Side-chain changes in a nanobody designed against a Bacillus endonuclease

A phenylalanine on a helix near the N terminus of the target, a Bacillus endonuclease, offered the nanobody an aromatic surface amid hydrophobic and charged residues.

Target sequence: MDGYQFEEFVAQLFQDMGYKTEVTSGSGDYGIDVIARRKGLNIGIQAKRYSDKVPNKAVQEVIAGIAFYNLDRGLVTTNNYYTKQAQNQAKSTNVLLWERDILQQKLREVYGDMQNLDKRE

Starting nanobody: QVQLQESGGGLVQPGGSLRLSCAASGFTFPVFMQGWVRQAPGEGREWVSAIFSDGSFTYYADSVKGRFTIARDNVKNTLYLLMDSLKSDDTAVYYCARRDITRDPSSGRYYYWGQGTQVTVSS

Computed backbone of the complex, before any changes:
């Protein structure tokens, strides 16, 4: 079985950003893999690890999922890039797209200063 | 029992090379991030390099960019640091640090640490 899942990686990132996170099950999750909650902002996240560009269907699924879970915003995250159709559709919605470059930037922002090295000796 | 065990340190002349290894055992959760931290005598600890499990990002401190290379062998569950063009300023104890993926908020941002391996760069 897969011992690593991209949604768990994404959930850990958001937890370290100060969100309370929940990874939904793979079935019946209504297009949302991670729910990240913080005061004033609840986000439905779809985590996509593809060998190809992520299509606009991912944006459509997240739109439905944020409505079902009554969330404030949607986010699609990937270690790849998006099709033009996905990018265009996201512009007209409250769904953000994090492509590889944005994911790398977030990791740098959260972990680049690594000054919490004094714990667990 | 989780354990991180560093090896490969030693005495080397300036311009020389070393390869550090960190063997991990007893871990049951997936790795989120693993890296190398160094501490010179009388100094604080400094991240040298880190690698994230998603494969999208490898971090290097400015002082080691172009000279050090981090790599992870997932089959052997071993992290490496290849150090080239060593300088006296690289003299330090080098620690392997590891953070796992957990969904328990009470686990916080804790890192597991090895005991360290001494690297001494001296003519």
């Amino acid at each position: 079985m897969d011992g690593y899942q991209f949604e768990e990686f994404v959930a850990q990132l958001f937890q370290d950003m100060g969100y309370k996170t929940e990874v939904t099950s793979g079935s019946g999750d209504y297009g949302i893999d991670v729910i990240a909650r913080r005061k004033g902002l609840n986000i439905g996240i779809q985590a996509k690890r593809y060998s190809d560009k992520v299509p606009n269907k991912a944006v459509q699924e997240v739109i439905a999922g944020i409505a079902f879970y009554n969330l404030d915003r949607g986010l699609v995250t990937t270690n790849n890039y998006y099709t033009k159709q996905a990018q265009n559709q996201a512009k007209s919605t409250n769904v953000l797209l994090w492509e590889r470059d944005i994911l790398q930037q977030k990791l740098r922002e959260v972990y680049g200063d690594m000054q919490n090295l004094d714990k667990r000796e | 029992q989780v354990q991180l065990q560093e090896s490969g340190g030693g005495l080397v002349q300036p311009g020389g090379s070393l390869r550090l290894s960190c063997a991990a055992s007893g871990f049951t959760f997936p790795v989120f991030m693993q890296g190398w931290v160094r501490q010179a005598p009388g100094e604080g600890r400094e991240w040298v390099s880190a690698i994230f499990s998603d494969g999208s990002f490898t971090y290097y401190a400015d002082s080691v960019k172009g000279r050090f290379t981090i790599a992870r062998d997932n089959v052997k569950n071993t992290l490496y640091l290849l150090m080239d063009s060593l300088k006296s300023d690289d003299t330090a104890v080098y620690y392997c640090a590891r953070r796992d993926i957990t969904r328990d908020p009470s686990s916080g941002r804790y890192y597991y640490w090895g005991q360290g391996t001494q690297v001494t760069v001296s003519s």

Every structure and every effect on binding reported here is a computational prediction, not an experimental measurement. Numbering is sequential along each chain, without an antibody scheme, and residues belong to the binder unless introduced as the target's.

That phenylalanine, target F9, initially touched binder F32 in CDR1, F52 and D54 in CDR2, and I101 in CDR3. Each variant was made from, and compared with, the best design so far, called the parent sequence.

The first variant combined R99Y and R103D in CDR3. R99 had formed a salt bridge with target D16, while R103 grazed target Q15. The pair ranked far worse. No reliable binding pose emerged, plausibly because positive charge was removed beside an acidic target residue.

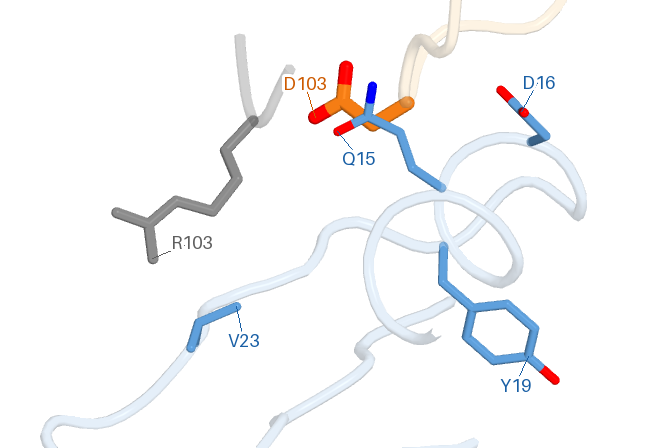
R103D overlaid on the parent pose, with the old side chain gray, the new one orange and target Q15, D16, Y19 and V23 blue. In every panel, a dashed line is a polar contact in that particular model; the description keeps to bonds found in a majority of the models.

R99L replaced the same salt-bridging arginine, alongside P105S at a proline that brushed target Q15. The calculation strongly disfavored this variant and could not place it reliably. Leucine cannot pair with a carboxylate, so loss of the bridge was again a likely cause.

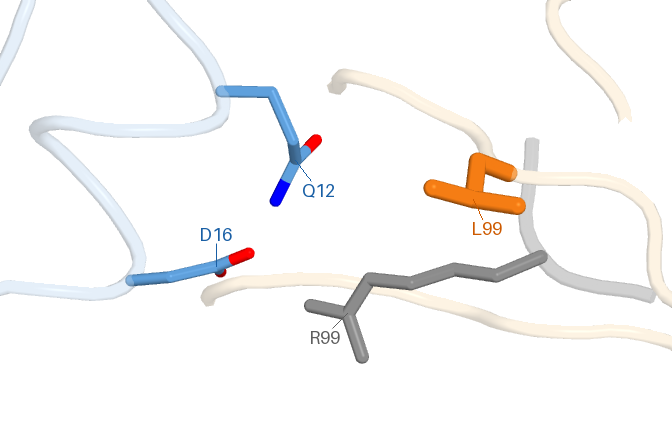
R99L beside target Q12 and D16.

I101N, R103K, R109E and Y111T came together in CDR3. I101 had rested against target E8 and F9, and R109 had hydrogen-bonded to the backbone of target D16; binder R103 and Y111 made only marginal contact. Binding was predicted to diminish sharply. The pose was uncertain, and repulsion between E109 and target D16 was one possible contributor.

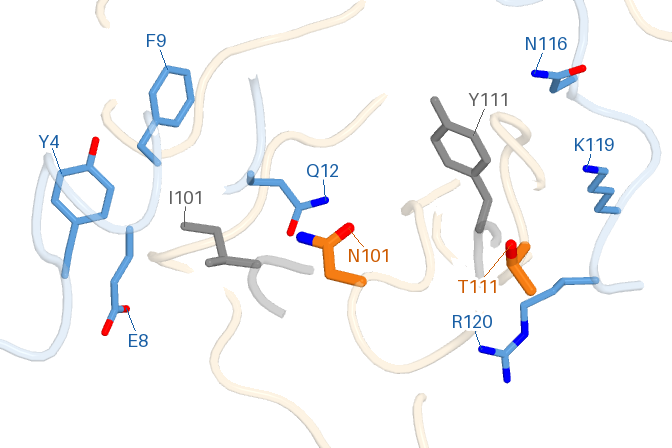
I101N and Y111T overlaid on the parent pose near target E8, F9, K119 and R120.

P30S changed a CDR1 residue without stable contacts, and S56E changed a CDR2 residue joined to target Q104 by a backbone hydrogen bond. This variant underperformed in silico. With no dependable pose, the cause remained unclear.

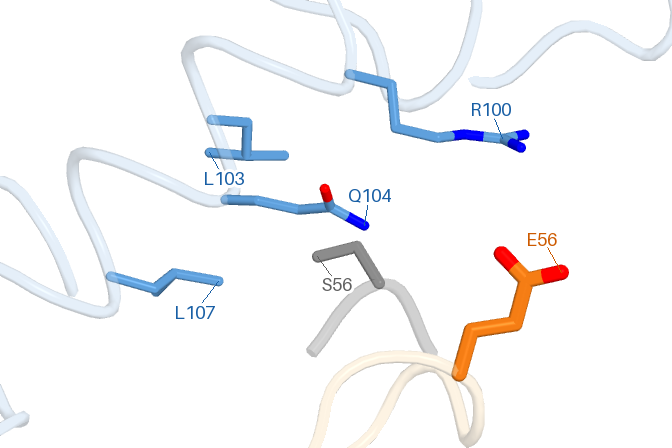
S56E overlaid on the parent pose near target R100, L103, Q104 and L107.

S107R and G108S altered adjacent CDR3 residues, neither in steady contact with the target. The variant ranked better and became the parent sequence. S108 hydrogen-bonded to target D16, whereas R107 found no lasting partner. A hydroxyl and extra positive charge may have suited this acidic neighborhood.

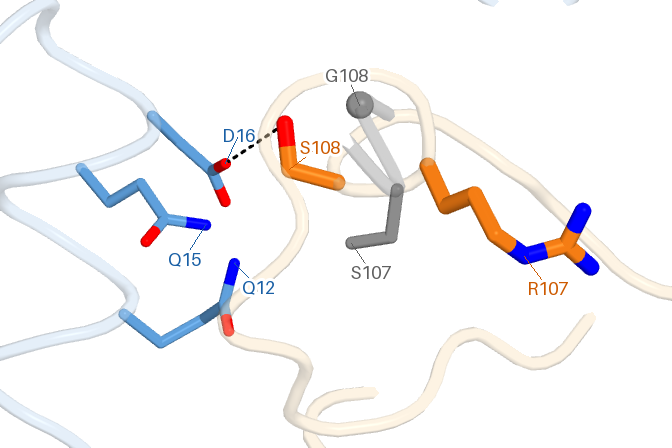
G108S and S107R with target Q12, Q15 and D16.

S53Y, S56V and Y59N in CDR2 were combined with I101G. In the parent sequence, S53 skimmed target F9, S56 made a backbone hydrogen bond to target R100, Y59 lay against target R108, and I101 touched target E8. The calculation favored the set, and all four were carried forward. Y53 spread across target Y4, Q5, F6, F9 and R49 and hydrogen-bonded to the target F6 backbone. N59 added a hydrogen bond to target Q104, D54 gained a salt bridge with target R49, and P30 reached target Y4. Covering an aromatic patch with tyrosine probably helped, although its effect was not isolated.

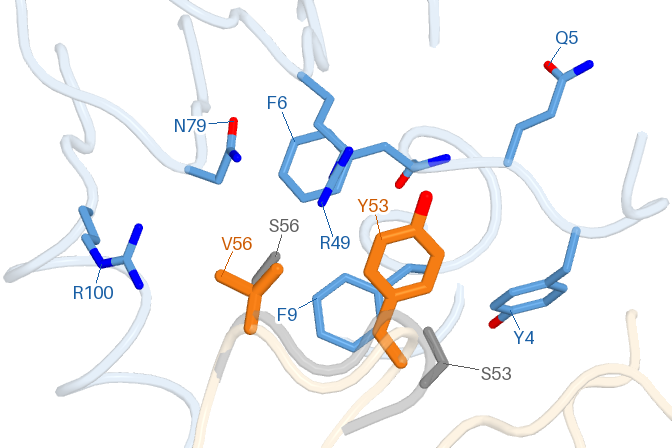
S53Y and S56V with target Y4, F6, F9, R49 and R100.

Next came F29S, Y53W, F57L and R109P. F29 had no stable partner, Y53 covered the aromatic patch, F57 contacted target F9, N79, L103, Q104 and L107, and R109 formed a salt bridge with target D16. The variant ranked much worse. It lacked a credible pose, perhaps because two well-packed rings changed as a charge pair was removed.

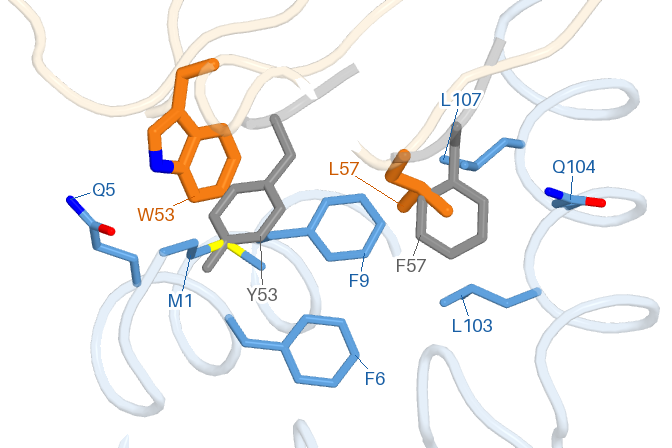
F57L and Y53W with target F6, F9, L103 and L107.

Y53W was also tried with V56E, N59Y and S108G. Besides the tyrosine on the aromatic patch, these replaced N59, hydrogen-bonded to target Q104, and the lightly engaged V56 and S108. The ranking was essentially unchanged, and the parent sequence stayed. W53 still covered target F6, F9 and R49, E56 formed a salt bridge with target R100, and G108 made a backbone hydrogen bond to target Q12. Such gains may have offset the hydrogen bonds lost at positions 53 and 59.

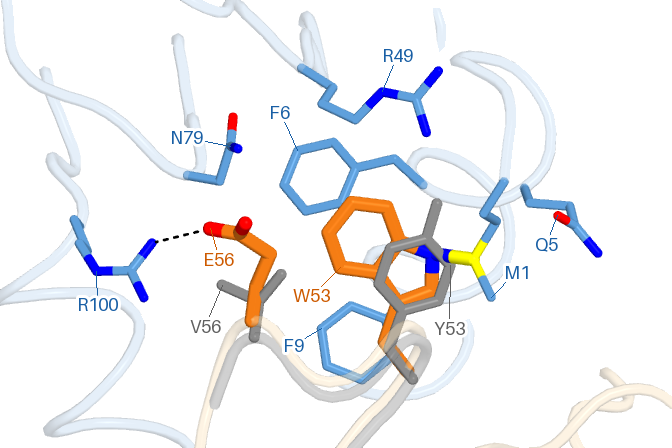
Y53W and V56E with target M1, F6, F9, R49 and R100.

N59Y was then paired with R107S. N59 had engaged target Q104 and R108, and binder R107 by now formed a salt bridge with target E121. The pair was disfavored by the calculation. Y59 lay against target R108 and G112 without the hydrogen bond, and S107 had no steady partner. Since N59Y had been tolerated in other company, the lost salt bridge or the absence of compensating mutations may have mattered.

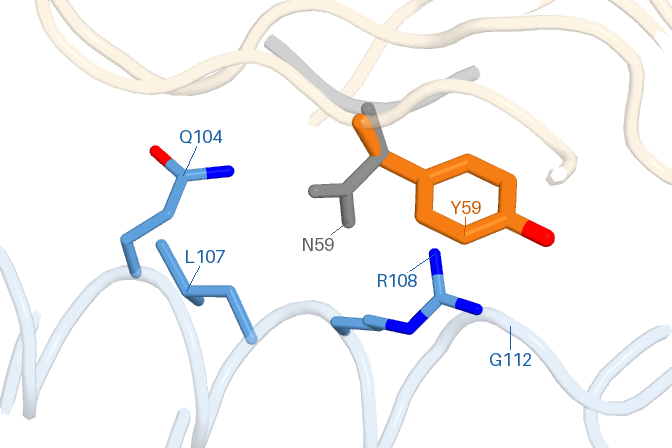
N59Y with target Q104, L107, R108 and G112.

F32Y, F52D, T102N and S106Y spanned all three CDRs. Both phenylalanines had pressed against target F9 and Y111, while T102 made slight contact and S106 no steady contact. This variant underperformed badly in silico. Its placement was unresolved; putting a carboxylate against hydrophobic surface at position 52 was a likely cost.

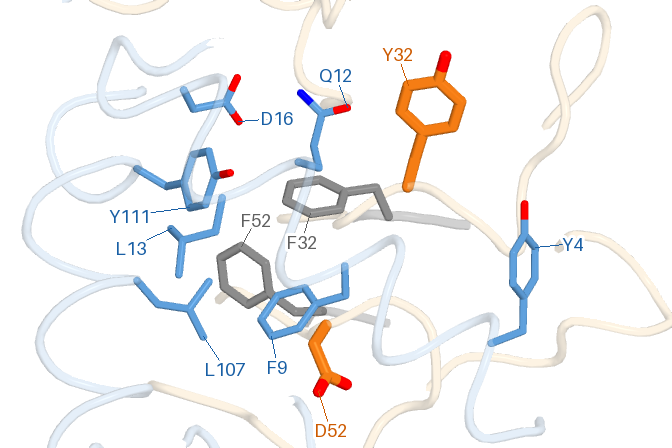
F32Y and F52D with target F9, Q12, L107 and Y111.

Another variant carried V31A, F57Y, S108E and Y110F. V31 had grazed target Y4, F57 lay along target L103 and L107, S108 brushed target D16, and Y110 touched target K119 and E121. The mutations were predicted to diminish binding greatly. No trustworthy pose was found, but a buried hydroxyl at 57 or an acid near target D16 could have been responsible.

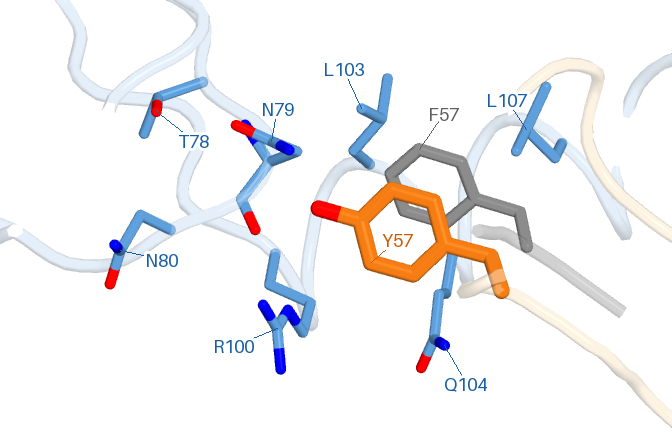
F57Y with target N79, R100, L103, Q104 and L107.

Y53S, G101I and S108G restored starting residues, together with R99H. Y53 had occupied the aromatic patch and R99 had paired with target D16, while the other two made glancing contacts. The combination ranked far worse. It gave no settled pose, consistent with losing both a large ring and a salt bridge.

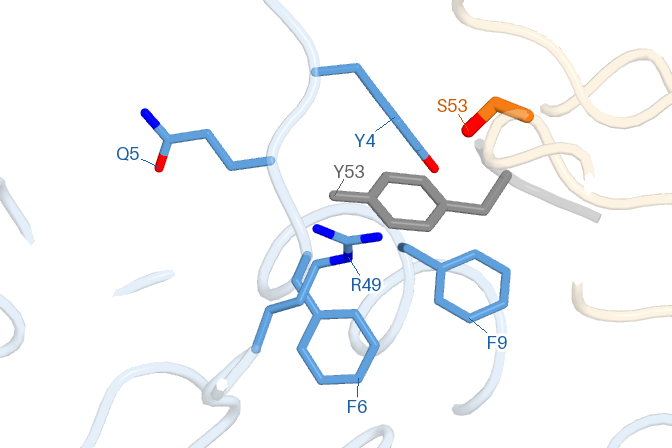
Y53S overlaid on the parent pose near target Y4, Q5, F6, F9 and R49.

F29S and F52V removed two rings, the first without steady contact and the second set against target F9, L107 and Y111. The pair was predicted to boost binding and entered the parent sequence. The pose shifted: V52 retained only target F9, M33 reached target L117, W47 engaged target Q115, and F57 left target F9, N79 and L103. Valine, unlike aspartate, kept position 52 nonpolar, but the contacts did not clearly explain the gain.

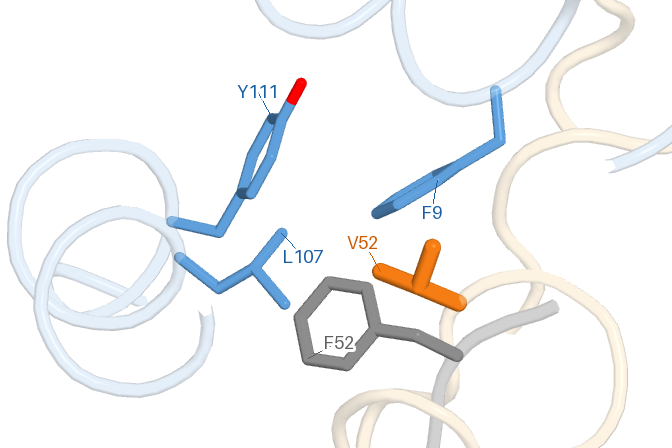
F52V with target F9, L107 and Y111.

D54Y and F57Q followed in CDR2. In the shifted pose D54 had no stable partner, while F57 rested on target L107, R108 and Y111. This variant ranked worse. Y54 reached target Y4, and Q57 touched target Q104 and L107. The polar amide was probably a poor substitute for a ring on this largely nonpolar surface.

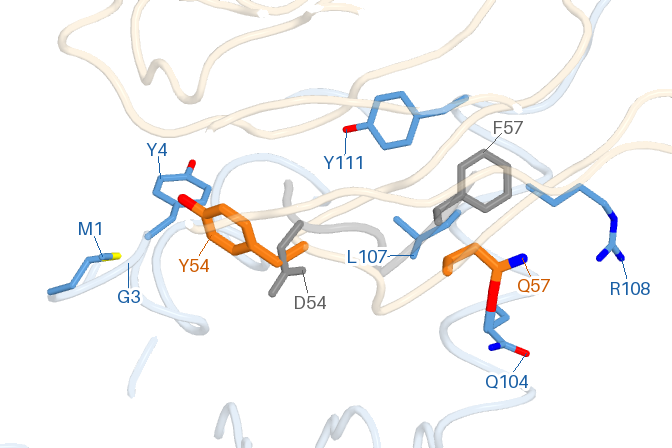
F57Q and D54Y with target Y4, Q104, L107, R108 and Y111.

D54T and F57H changed the same positions, joined by R103K and S108F. R103 had paired with target E8 and touched target V23, while S108 skimmed target Q12, Q15 and D16. The set was heavily disfavored by the calculation. K103 preserved the arginine's contacts, F108 met target Q15, T54 stayed unengaged, and H57 lost target Y111. Poorer packing at 57 may have contributed, though these modest changes hardly explained so large a drop.

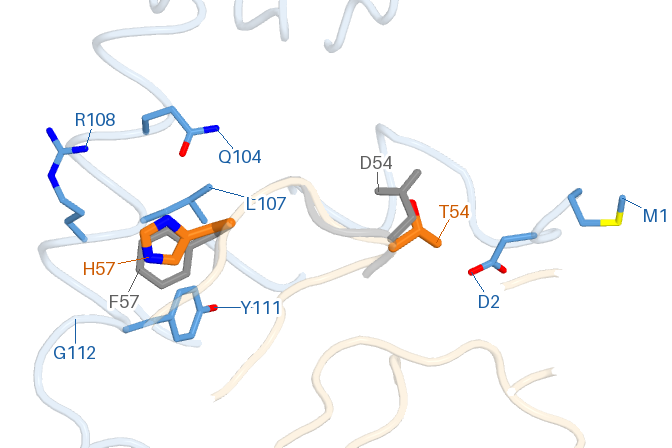
F57H and D54T with target M1, L107, R108 and Y111.

F32L, Y53S, R103L and D104N were introduced together. F32 and Y53 had both touched target F9, R103 bridged to target E8, and D104 grazed target Q15. In silico, the variant underperformed severely. No clear pose remained, possibly because two rings around target F9 were lost along with a charge pair.

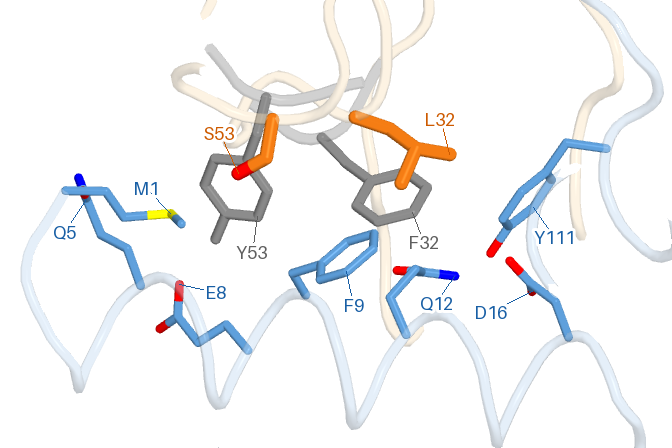
F32L and Y53S with target E8, F9, Q12 and Y111.

V52F was combined with G55P, S106P and Y110H. V52 had touched only target F9, S106 brushed target R120, and the others lacked steady contacts. The calculation favored this variant, which became the parent sequence. The pose shifted again, with F52 spanning target F9, L107 and Y111, D54 hydrogen-bonding to target N79, and V37 meeting target L117. P55, P106 and H110 had no stable partners. Restored aromatic packing or loops stiffened by proline may have helped, but the earlier gain with valine suggested that the preference at 52 depended on context.

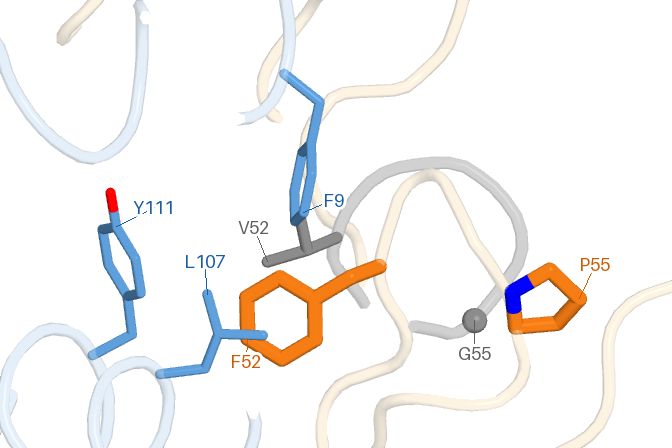
V52F and G55P with target F9, L107 and Y111.

Y53F, D54P, R103I and Y111H were then tested. Y53 had covered target Y4, Q5, F6 and F9, and D54 had bonded to target R49 and N79. R103 touched target E8, while binder Y111 made little contact. The variant ranked far worse. In an altered pose, F53 and I103 only skimmed the target, and P54 touched target Q5, F9 and R49 without the aspartate's polar bonds. These losses probably outweighed the new contacts of H111 with target N116 and L117.

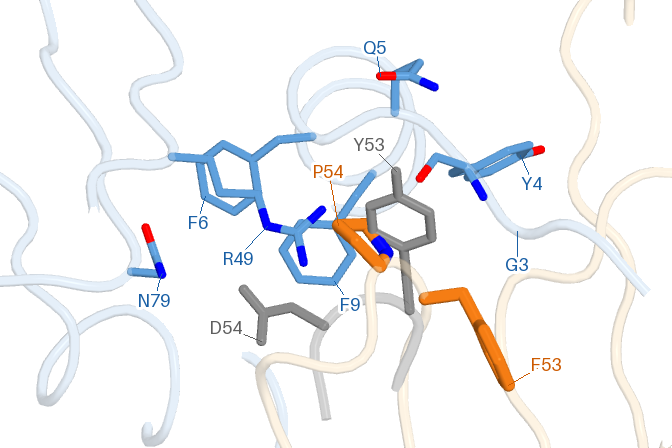
Y53F and D54P with target Y4, Q5, F9, R49 and N79.

The best design was therefore the variant that introduced V52F, G55P, S106P and Y110H. It ranked far better than the start and had a confidently predicted interface. Its net mutations were F29S, S53Y, G55P, S56V, Y59N, I101G, S106P, S107R, G108S and Y110H.

Final nanobody: QVQLQESGGGLVQPGGSLRLSCAASGFTSPVFMQGWVRQAPGEGREWVSAIFYDPVFTNYADSVKGRFTIARDNVKNTLYLLMDSLKSDDTAVYYCARRDGTRDPPRSRHYYWGQGTQVTVSS

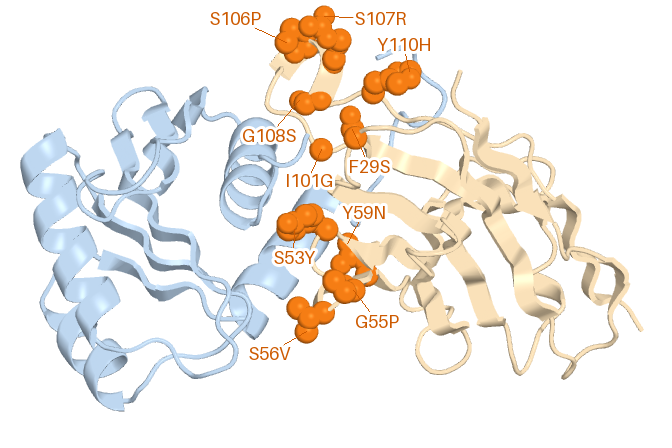
The final complex, with the target pale blue, the binder pale orange and side chains that differ from the start as orange spheres.

Overall, the predictions favored a hydrophobic center with polar anchors, although mutations always came in groups and individual roles remained inferences. Target F9 and its neighbors were best covered by binder F32, a nonpolar residue at 52 and a large aromatic at 53, with tyrosine retained and tryptophan tolerated in one combination. Phenylalanine suited position 57 along target L103 and L107, and every variant replacing it ranked lower. Around this center, the calculation favored R99 and R109 beside target D16, aspartate at 54 facing target R49, and asparagine at 59 near target Q104, while framework V37, R45, W47 and W113 covered target M114 and L117. The predictions argued against polar replacements at 52 or 57, shrinking Y53 to serine, removing either anchoring arginine, and adding acidic side chains near target D16.